Interviewer: A phenylalanine sits on a loop of our target, an acidic leucine-rich nuclear phosphoprotein 32 family member, and an 89-residue minibinder rests against it.

The target is: MANVELSSLAQLPSLNKLRKLELSDNIISGGLEVLAEKCPNLTYLNLSGNKIKDLSTVEALQNLKNLKSLDLFNCEITNLEDYRESIFELLQQITYLDGFDQEDNEAPDSEEEDDEGSYSKYS

The starting binder is: PLSLSERLMRAMVERIMEIARRANGRPETITVDLGPENEITEEEIDEAARRIAASAGGSEKERRRLRREYDNLKRYRRQRRRARRRRAQ

This is the structural model for those sequences.
């Protein structure tokens, strides 16, 4: 499984303009170091509903220096004691986790801020 | 032969590459949803609300955790419904 994730993700081209990546409800359990390498300028990453289990898996996201918002809701990792505190300590670059900052303020609706229309665009 | 998990991983990657090709290699946003549907039901929302109510005599830390869980369920369902409407158009 892990080797297949790494080899599959390695086939991605470099996507240097990619700011927002939504991969909700997939079967991702690892390989995030390759994803970060291919998509180095992400500001928003949505991995909700995937198979992410522990902090060691998420550690690779430290390489995403511009990451502001991360969604991991409905992944096993959210069951960790002190989950939110641990993620914010690990990923000091992010402001929002699962839609809320450390003071429980809700993130702006990114769909309205990032796109002109009502769905994703390519350019 | 590839397992189901391996086929889904390859399909996700191929979908990302297809979207990138359509954007001449320069997409700013990519959305891929090829896995099983994770629809959050009204019963799941109601159950989360009941857990908050049942925690009235418990610790404040636990009450905050349960409230965040409730808020996140609603947020996640809202995001998924928006994504589905966008694709149906």

How do they meet?

Designer: That ring, the target's Phe73, lies against the binder's third helix, which also reaches the target's Asp25 and Asp71. The binder's first helix covers a leucine-rich patch, and its strand pairs with the target's Lys20 to Glu22. All structures and outcomes here are computed, and none has been tested experimentally.

Interviewer: Each trial changes the incumbent, the best binder so far. How would you describe the impact of glutamate 28 to serine, arginine 82 to asparagine and arginine 86 to tyrosine?

Designer: Negative, the prediction says. Ser28 keeps the loop's backbone hydrogen bonds to the target's Arg19 and Lys20, and position 86 has no steady contact either way. Neutral Asn82 gives up a salt bridge to the target's Asp109, a plausible cost.

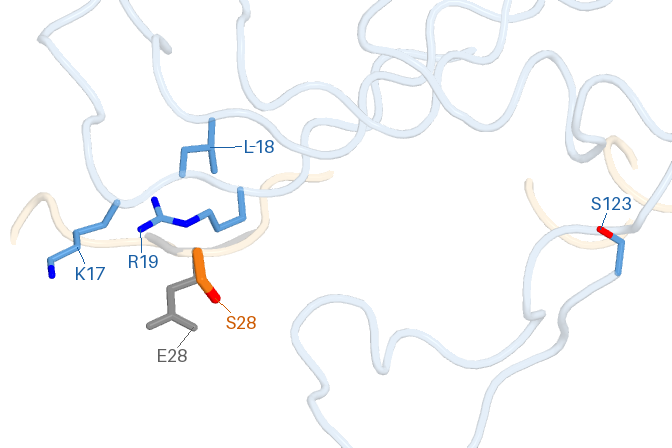
Glutamate 28 to serine near the target's Leu18 and Arg19, with the old side chain gray, the new orange and target residues blue. Only one of the repeated predictions is pictured each time, with dashes for its possible hydrogen bonds; some don't hold up in repeat predictions, and the text doesn't count them.

Interviewer: State how alanine 23 to leucine, leucine 73 to alanine and arginine 86 to lysine alter the interaction.

Designer: It is predicted to weaken. Positions 23 and 86 stay clear of the target. Ala73, on the third helix, still meets the target's Phe73, and the binder's Pro27 loses the target's Leu15. The contacts don't single out a cause.

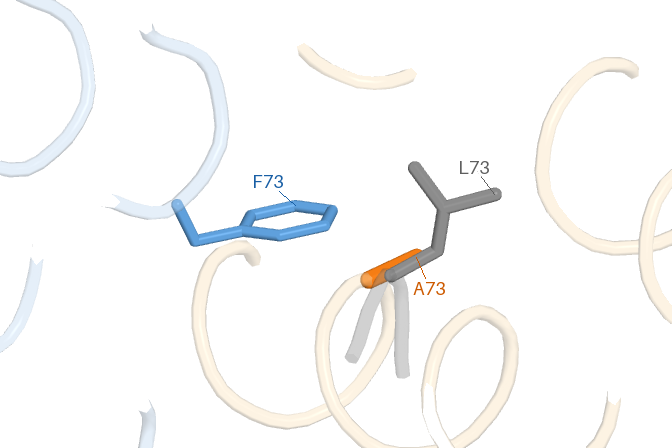
Leucine 73 to alanine beside the target's Phe73.

Interviewer: Quick sanity check on aspartate 33 to serine and glutamine 79 to phenylalanine: gain, loss or wash?

Designer: A predicted wash. Ser33 removes a negative charge near the target's Asp25 and hydrogen-bonds to the backbone of its Ser24. Phe79 trades a hydrogen bond to the target's Asp71 for contact with its Glu22 and Ser24. These effects may cancel.

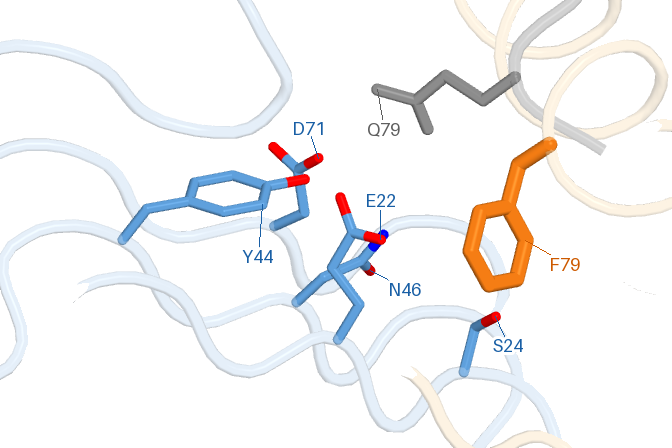
Glutamine 79 to phenylalanine among the target's Glu22, Ser24 and Asp71.

Interviewer: What is the impact of glutamate 6 to isoleucine, leucine 73 to phenylalanine and arginine 82 to proline?

Designer: Strongly negative in the prediction, with no reliable bound arrangement. The original residues met the target's Val4, Phe73 and Asp109, respectively. Proline lacks the backbone hydrogen a helix needs, so Pro82 may disrupt the third helix, though the other changes could contribute.

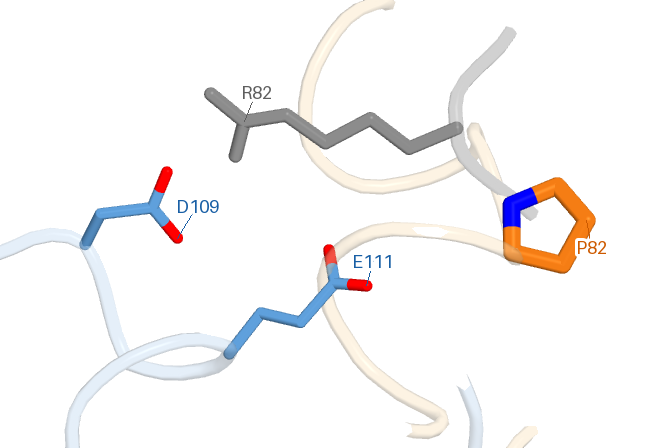
Arginine 82 to proline, laid onto the earlier pose near the target's Asp109 and Glu111.

Interviewer: How do arginine 26 to glutamine, aspartate 33 to asparagine and leucine 73 to aspartate alter the interaction?

Designer: They leave predicted binding about the same. Gln26 keeps the target's Lys17, and Asn33 swaps repulsion from the target's Asp25 for hydrogen bonds to its Ser24. Asp73 only grazes the target's Phe73, so the leucine there may be dispensable, or its loss offset.

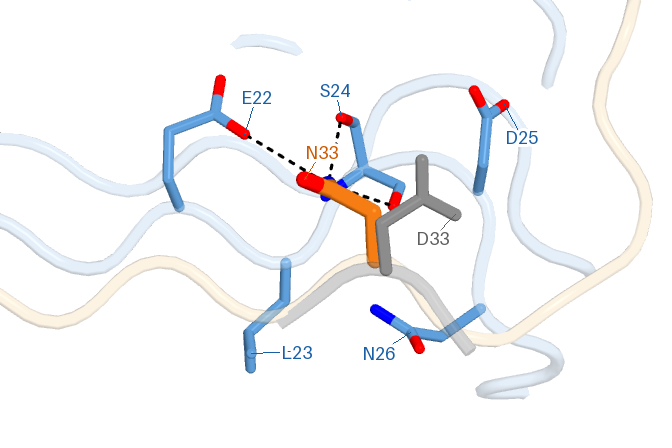
Aspartate 33 to asparagine beside the target's Ser24 and Asp25.

Interviewer: Alanine 23 to asparagine, threonine 31 to isoleucine and asparagine 72 to serine: gain, loss or wash?

Designer: A wash, as modelled. Asn23 makes no contact. On the strand, Ile31 still touches the target's Glu22 but has no hydroxyl to hydrogen-bond with it. Ser72 keeps the target's Phe73 and bonds to the backbone of its Asp98, perhaps compensating.

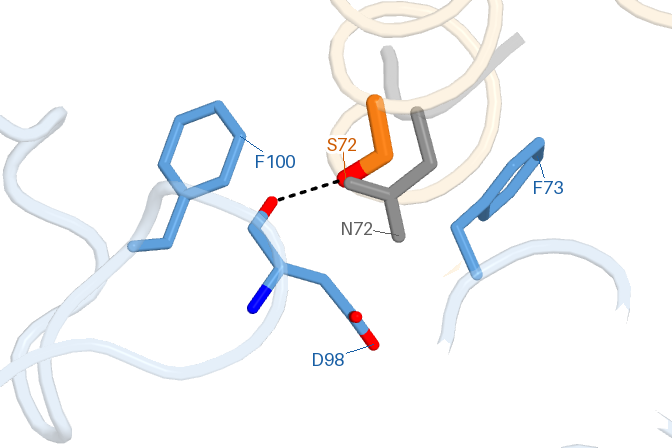
Asparagine 72 to serine near the target's Phe73, Asp98 and Phe100.

Interviewer: How would you describe arginine 75 to tyrosine, glutamine 79 to asparagine and arginine 86 to leucine?

Designer: Very negative, by prediction, and the binder finds no dependable position. Arg75 formed a salt bridge with the target's Asp71, and Gln79 hydrogen-bonded to it, while Arg86 was free. Removing the charge and shortening the amide together may leave that aspartate poorly partnered.

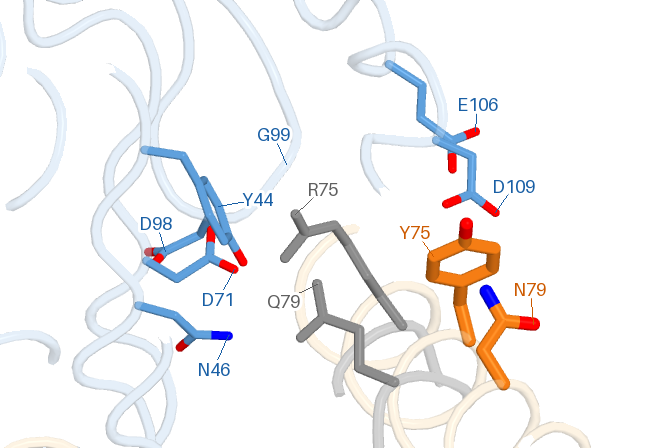
Arginine 75 to tyrosine and glutamine 79 to asparagine, laid onto the earlier pose near the target's Tyr44, Asn46 and Asp71.

Interviewer: State what leucine 8 to methionine, alanine 23 to phenylalanine and valine 32 to glutamine do to the interaction.

Designer: It is predicted to weaken sharply. Met8, on the first helix, largely loses the target's Ile27, and Phe23 touches nothing on the target. Gln32 keeps the strand's backbone bonds but loses the target's Leu23. A polar amide probably suits that greasy spot poorly, although other trials lose this contact without an overall penalty.

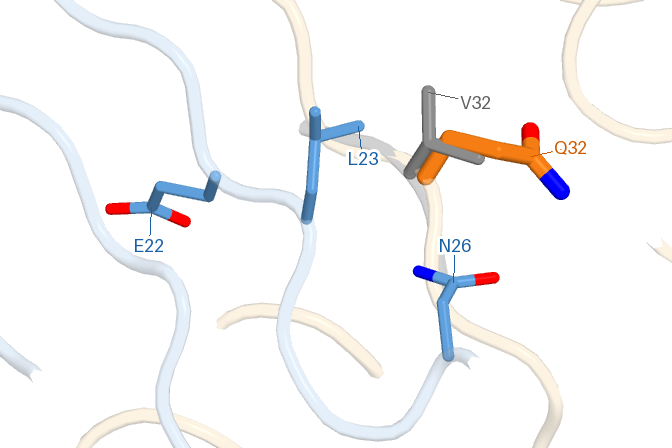
Valine 32 to glutamine beside the target's Glu22, Leu23 and Asn26.

Interviewer: Quick check on arginine 68 to asparagine and arginine 80 to glutamine: gain, loss or wash?

Designer: A large predicted loss. Asn68 gives up contact with the target's like-charged Arg84 and hydrogen-bonds to its Asp104. Gln80 reduces a salt bridge with the target's Asp25 to a hydrogen bond. Taking positive charge away from such an acidic surface is the likely cost.

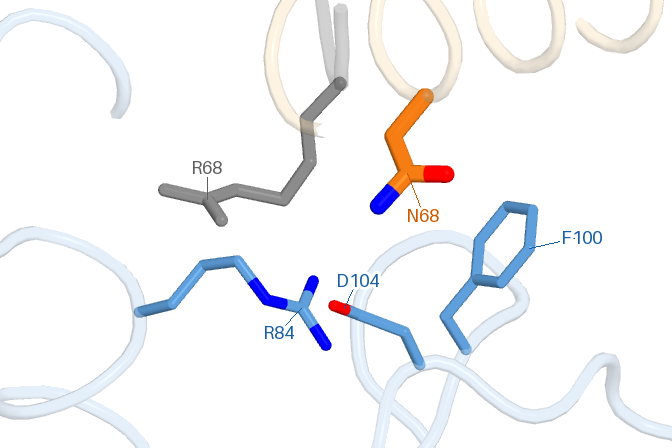
Arginine 68 to asparagine near the target's Arg84, Phe100 and Asp104.

Interviewer: What is the impact of arginine 75 to histidine and tyrosine 76 to tryptophan?

Designer: Heavily negative in the model, and the binder shifts. His75 loses the target's Asp71 and Gly99. Tyr76 hydrogen-bonded to the target's Asp25 and lay against its Ser48 and Phe73, whereas Trp76 meets its Ile27 instead. Histidine is probably too short and weakly charged, and tryptophan may be too bulky.

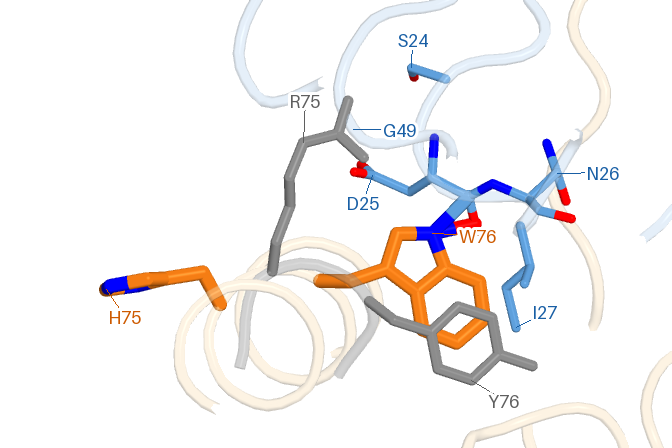
Tyrosine 76 to tryptophan and arginine 75 to histidine, with the old binder laid onto the new pose near the target's Asp25 and Ile27.

Interviewer: How do arginine 26 to isoleucine and arginine 75 to lysine alter the interaction?

Designer: It is expected to diminish. Ile26 adds the target's Leu15 to its Lys17 contact, but the binder's neighboring Pro27 loses Leu15 and a backbone bond to the target's Leu18. Lys75 keeps the salt bridge to the target's Asp71 but loses its Gly99. Charge alone may not replace arginine's broad tip, though the loop change could be responsible.

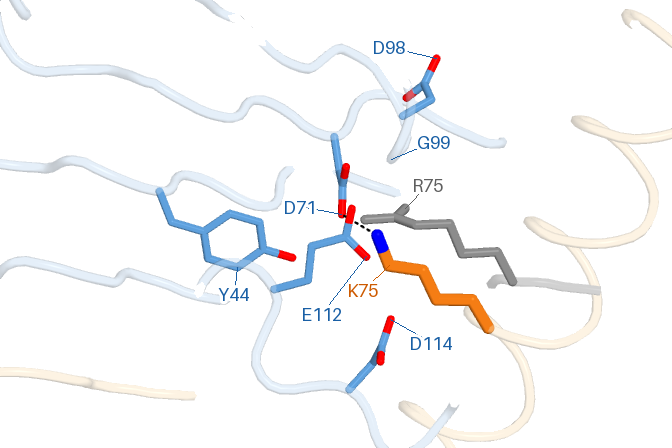
Arginine 75 to lysine near the target's Asp71 and Gly99.

Interviewer: Serine 5 to leucine, valine 13 to isoleucine and isoleucine 16 to aspartate: gain, loss or wash?

Designer: A predicted loss. All lie on the first helix. Leu5 moves from the target's Met1 to its Ile27, and Ile13 keeps the target's Leu9 and Leu12 but drops its Ser8. Asp16 abandons the target's Leu12, probably because a carboxylate is ill suited to a hydrophobic patch.

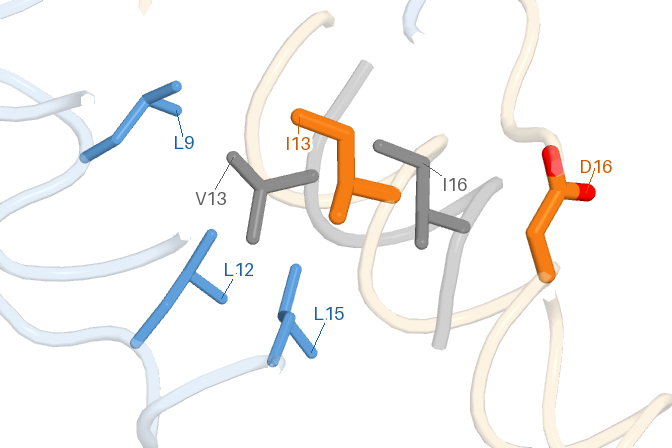
Valine 13 to isoleucine and isoleucine 16 to aspartate, with the old binder laid onto the new pose near the target's Leu9 and Leu12.

Interviewer: How would you describe alanine 23 to histidine and asparagine 72 to glutamine?

Designer: Positive, by prediction, and this becomes the incumbent. His23 makes no target contact. Gln72 keeps the target's Phe73, reaches its Asp98 and Phe100, and hydrogen-bonds to the Asp98 backbone. The extra methylene seems to let it span the two rings, though the changes come together.

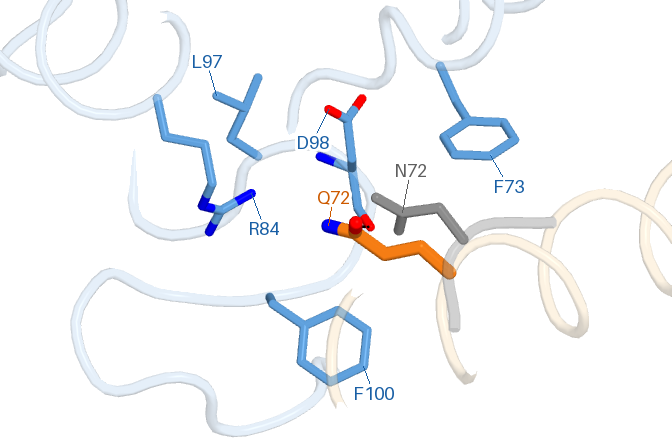
Asparagine 72 to glutamine among the target's Phe73, Asp98 and Phe100.

Interviewer: State how methionine 12 to proline and aspartate 71 to leucine alter the interaction.

Designer: Predicted binding weakens. Leu71, on the third helix, touches the target's Phe100 as the aspartate did. Pro12 keeps the target's Asn26 but loses its Leu23 and Ile28. Neighboring contacts rearrange too, suggesting that proline distorts the first helix.

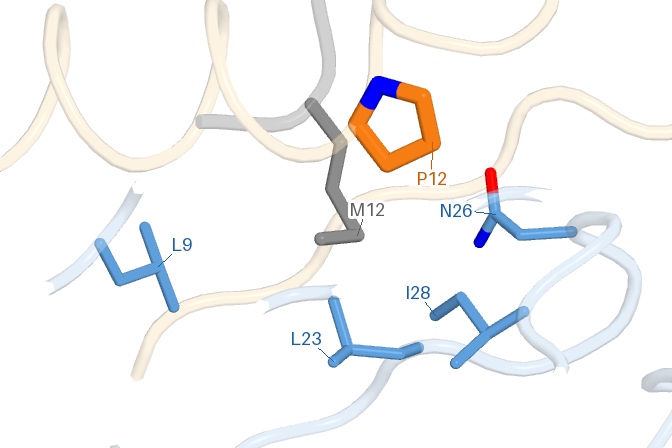
Methionine 12 to proline near the target's Leu23, Asn26 and Ile28.

Interviewer: Sanity check on proline 27 to alanine, arginine 75 to tyrosine and tyrosine 76 to methionine: gain, loss or wash?

Designer: A large loss, as computed. Ala27 gives up the target's Leu15 and the backbone bond to its Leu18. Tyr75 offers the target's Asp71 a hydrogen bond in place of a salt bridge. Met76 keeps the target's Phe73 but loses its Asp25 and Ser48. I suspect the helix pair, since every trial replacing Arg75 has fared worse.

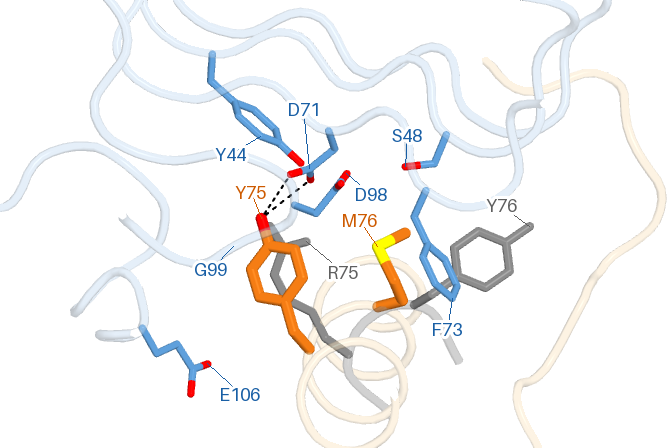
Arginine 75 to tyrosine and tyrosine 76 to methionine near the target's Ser48, Asp71 and Phe73.

Interviewer: What is the impact of proline 1 to glycine and glutamine 72 to serine?

Designer: Negative, in the prediction. Position 1 has no steady contact in either form. Ser72 retains only the target's Phe73, losing its Asp98 and Phe100. Serine looked comparable to asparagine earlier, so glutamine's longer reach is probably what matters.

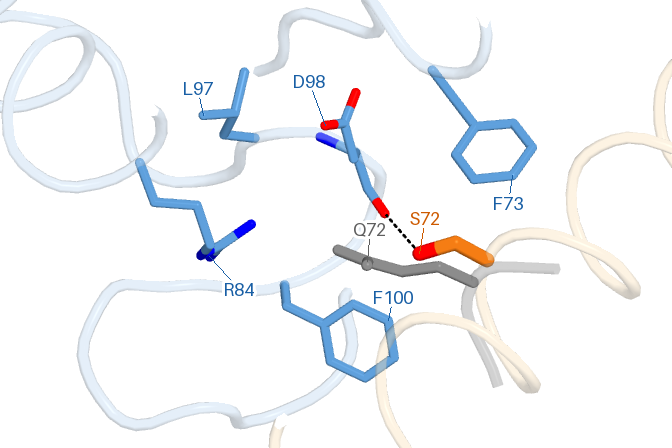
Glutamine 72 to serine near the target's Phe73, Asp98 and Phe100.

Interviewer: How does glutamate 28 to asparagine alter the interaction?

Designer: It leaves it essentially unaltered in the model. Asn28 makes the same backbone hydrogen bonds to the target's Arg19 and Lys20. This position seems to work through its main chain, which also argues against blaming the earlier serine.

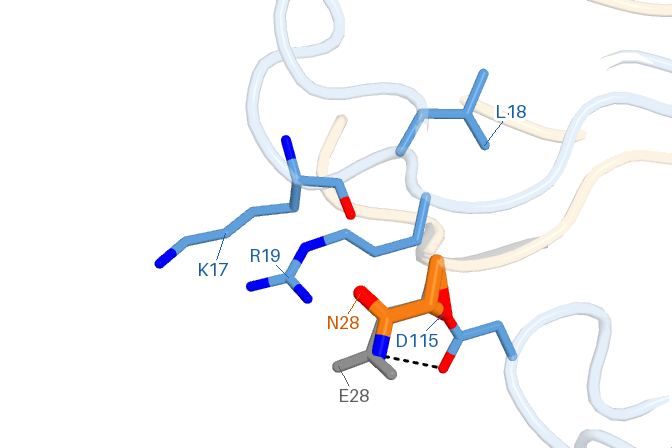
Glutamate 28 to asparagine near the target's Leu18 and Arg19.

Interviewer: Proline 36 to leucine: gain, loss or wash?

Designer: A predicted gain, and it is carried forward. Either residue, in the loop after the strand, only brushes the target's Asp25. Nearby backbone bonds to the target's Asp25 and Asn26 disappear, as does the salt bridge from the binder's Arg82 to the target's Asp109. The contacts don't explain this improvement.

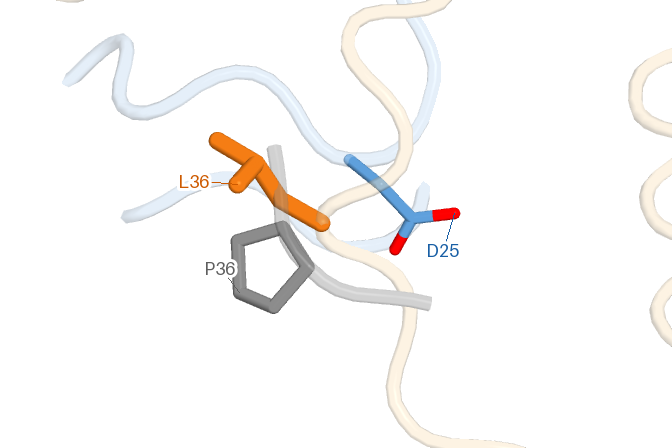
Proline 36 to leucine near the target's Asp25.

Interviewer: How would you describe proline 27 to alanine, aspartate 71 to valine and arginine 86 to leucine?

Designer: Positive, by prediction, giving a new incumbent. Ala27 again loosens the loop's contacts, and Leu86 drops a salt bridge that Arg86 makes with the target's Glu22 in the previous incumbent. Val71 stays against the target's Phe100, and the binder's Tyr76 gains a hydrogen bond to the target's Asn74. Replacing an acid with a nonpolar group beside a ring may help, though no change is isolated and the earlier leucine there, paired with Pro12, lost ground.

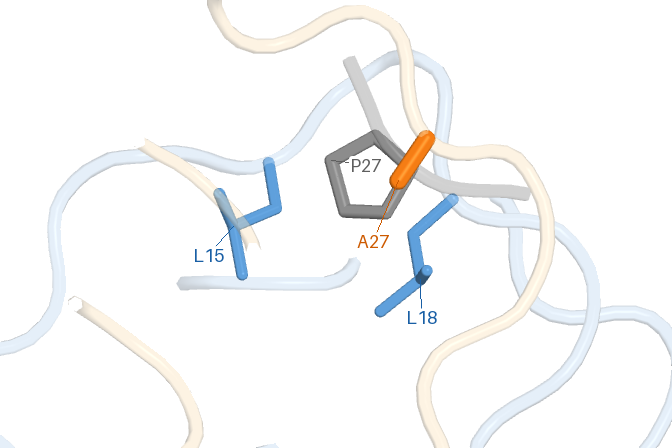
Proline 27 to alanine near the target's Leu15 and Leu18.

Interviewer: Which design comes out best?

Designer: That one, which is predicted to bind far better than the start, with a confidently modelled interface. It carries His23, Ala27, Leu36, Val71, Gln72 and Leu86.

Its sequence is: PLSLSERLMRAMVERIMEIARRHNGRAETITVDLGLENEITEEEIDEAARRIAASAGGSEKERRRLRREYVQLKRYRRQRRRARRLRAQ

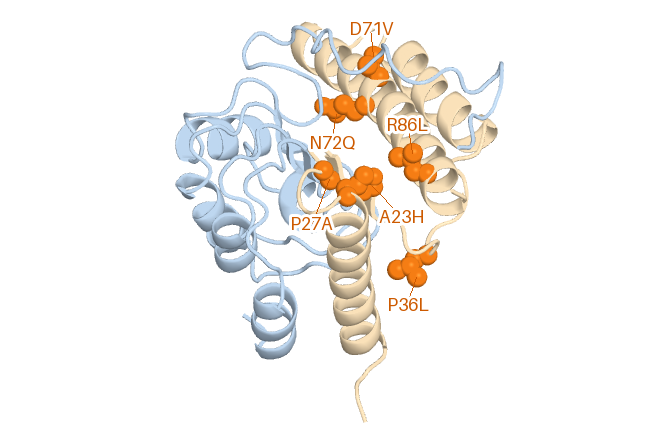
The final complex, with the target pale blue, the binder pale orange and side chains that differ from the start as orange spheres.

Interviewer: So what does this target want from a binder?

Designer: The predictions favor hydrophobic side chains at binder positions 8, 9, 12, 13 and 16, covering the target's Leu9, Leu12, Leu23, Ile27 and Ile28. Binder residues 28 to 32 supply backbone pairing, with tolerance at 28 and nonpolar side chains at 30 and 32.

On the third helix, they favor Arg75 and Arg80 against the target's Asp71 and Asp25, and Tyr76 offering both a ring and a hydroxyl. Glutamine at 72 spans the target's Phe73 and Phe100, with valine at 71 beside it, while further arginines, including Arg68, meet the target's acidic tail.

They disfavor proline within the contacting helices, polar or charged groups on the hydrophobic patch, and replacing Arg75 or Tyr76. Most changes come in groups, so these preferences remain inferences.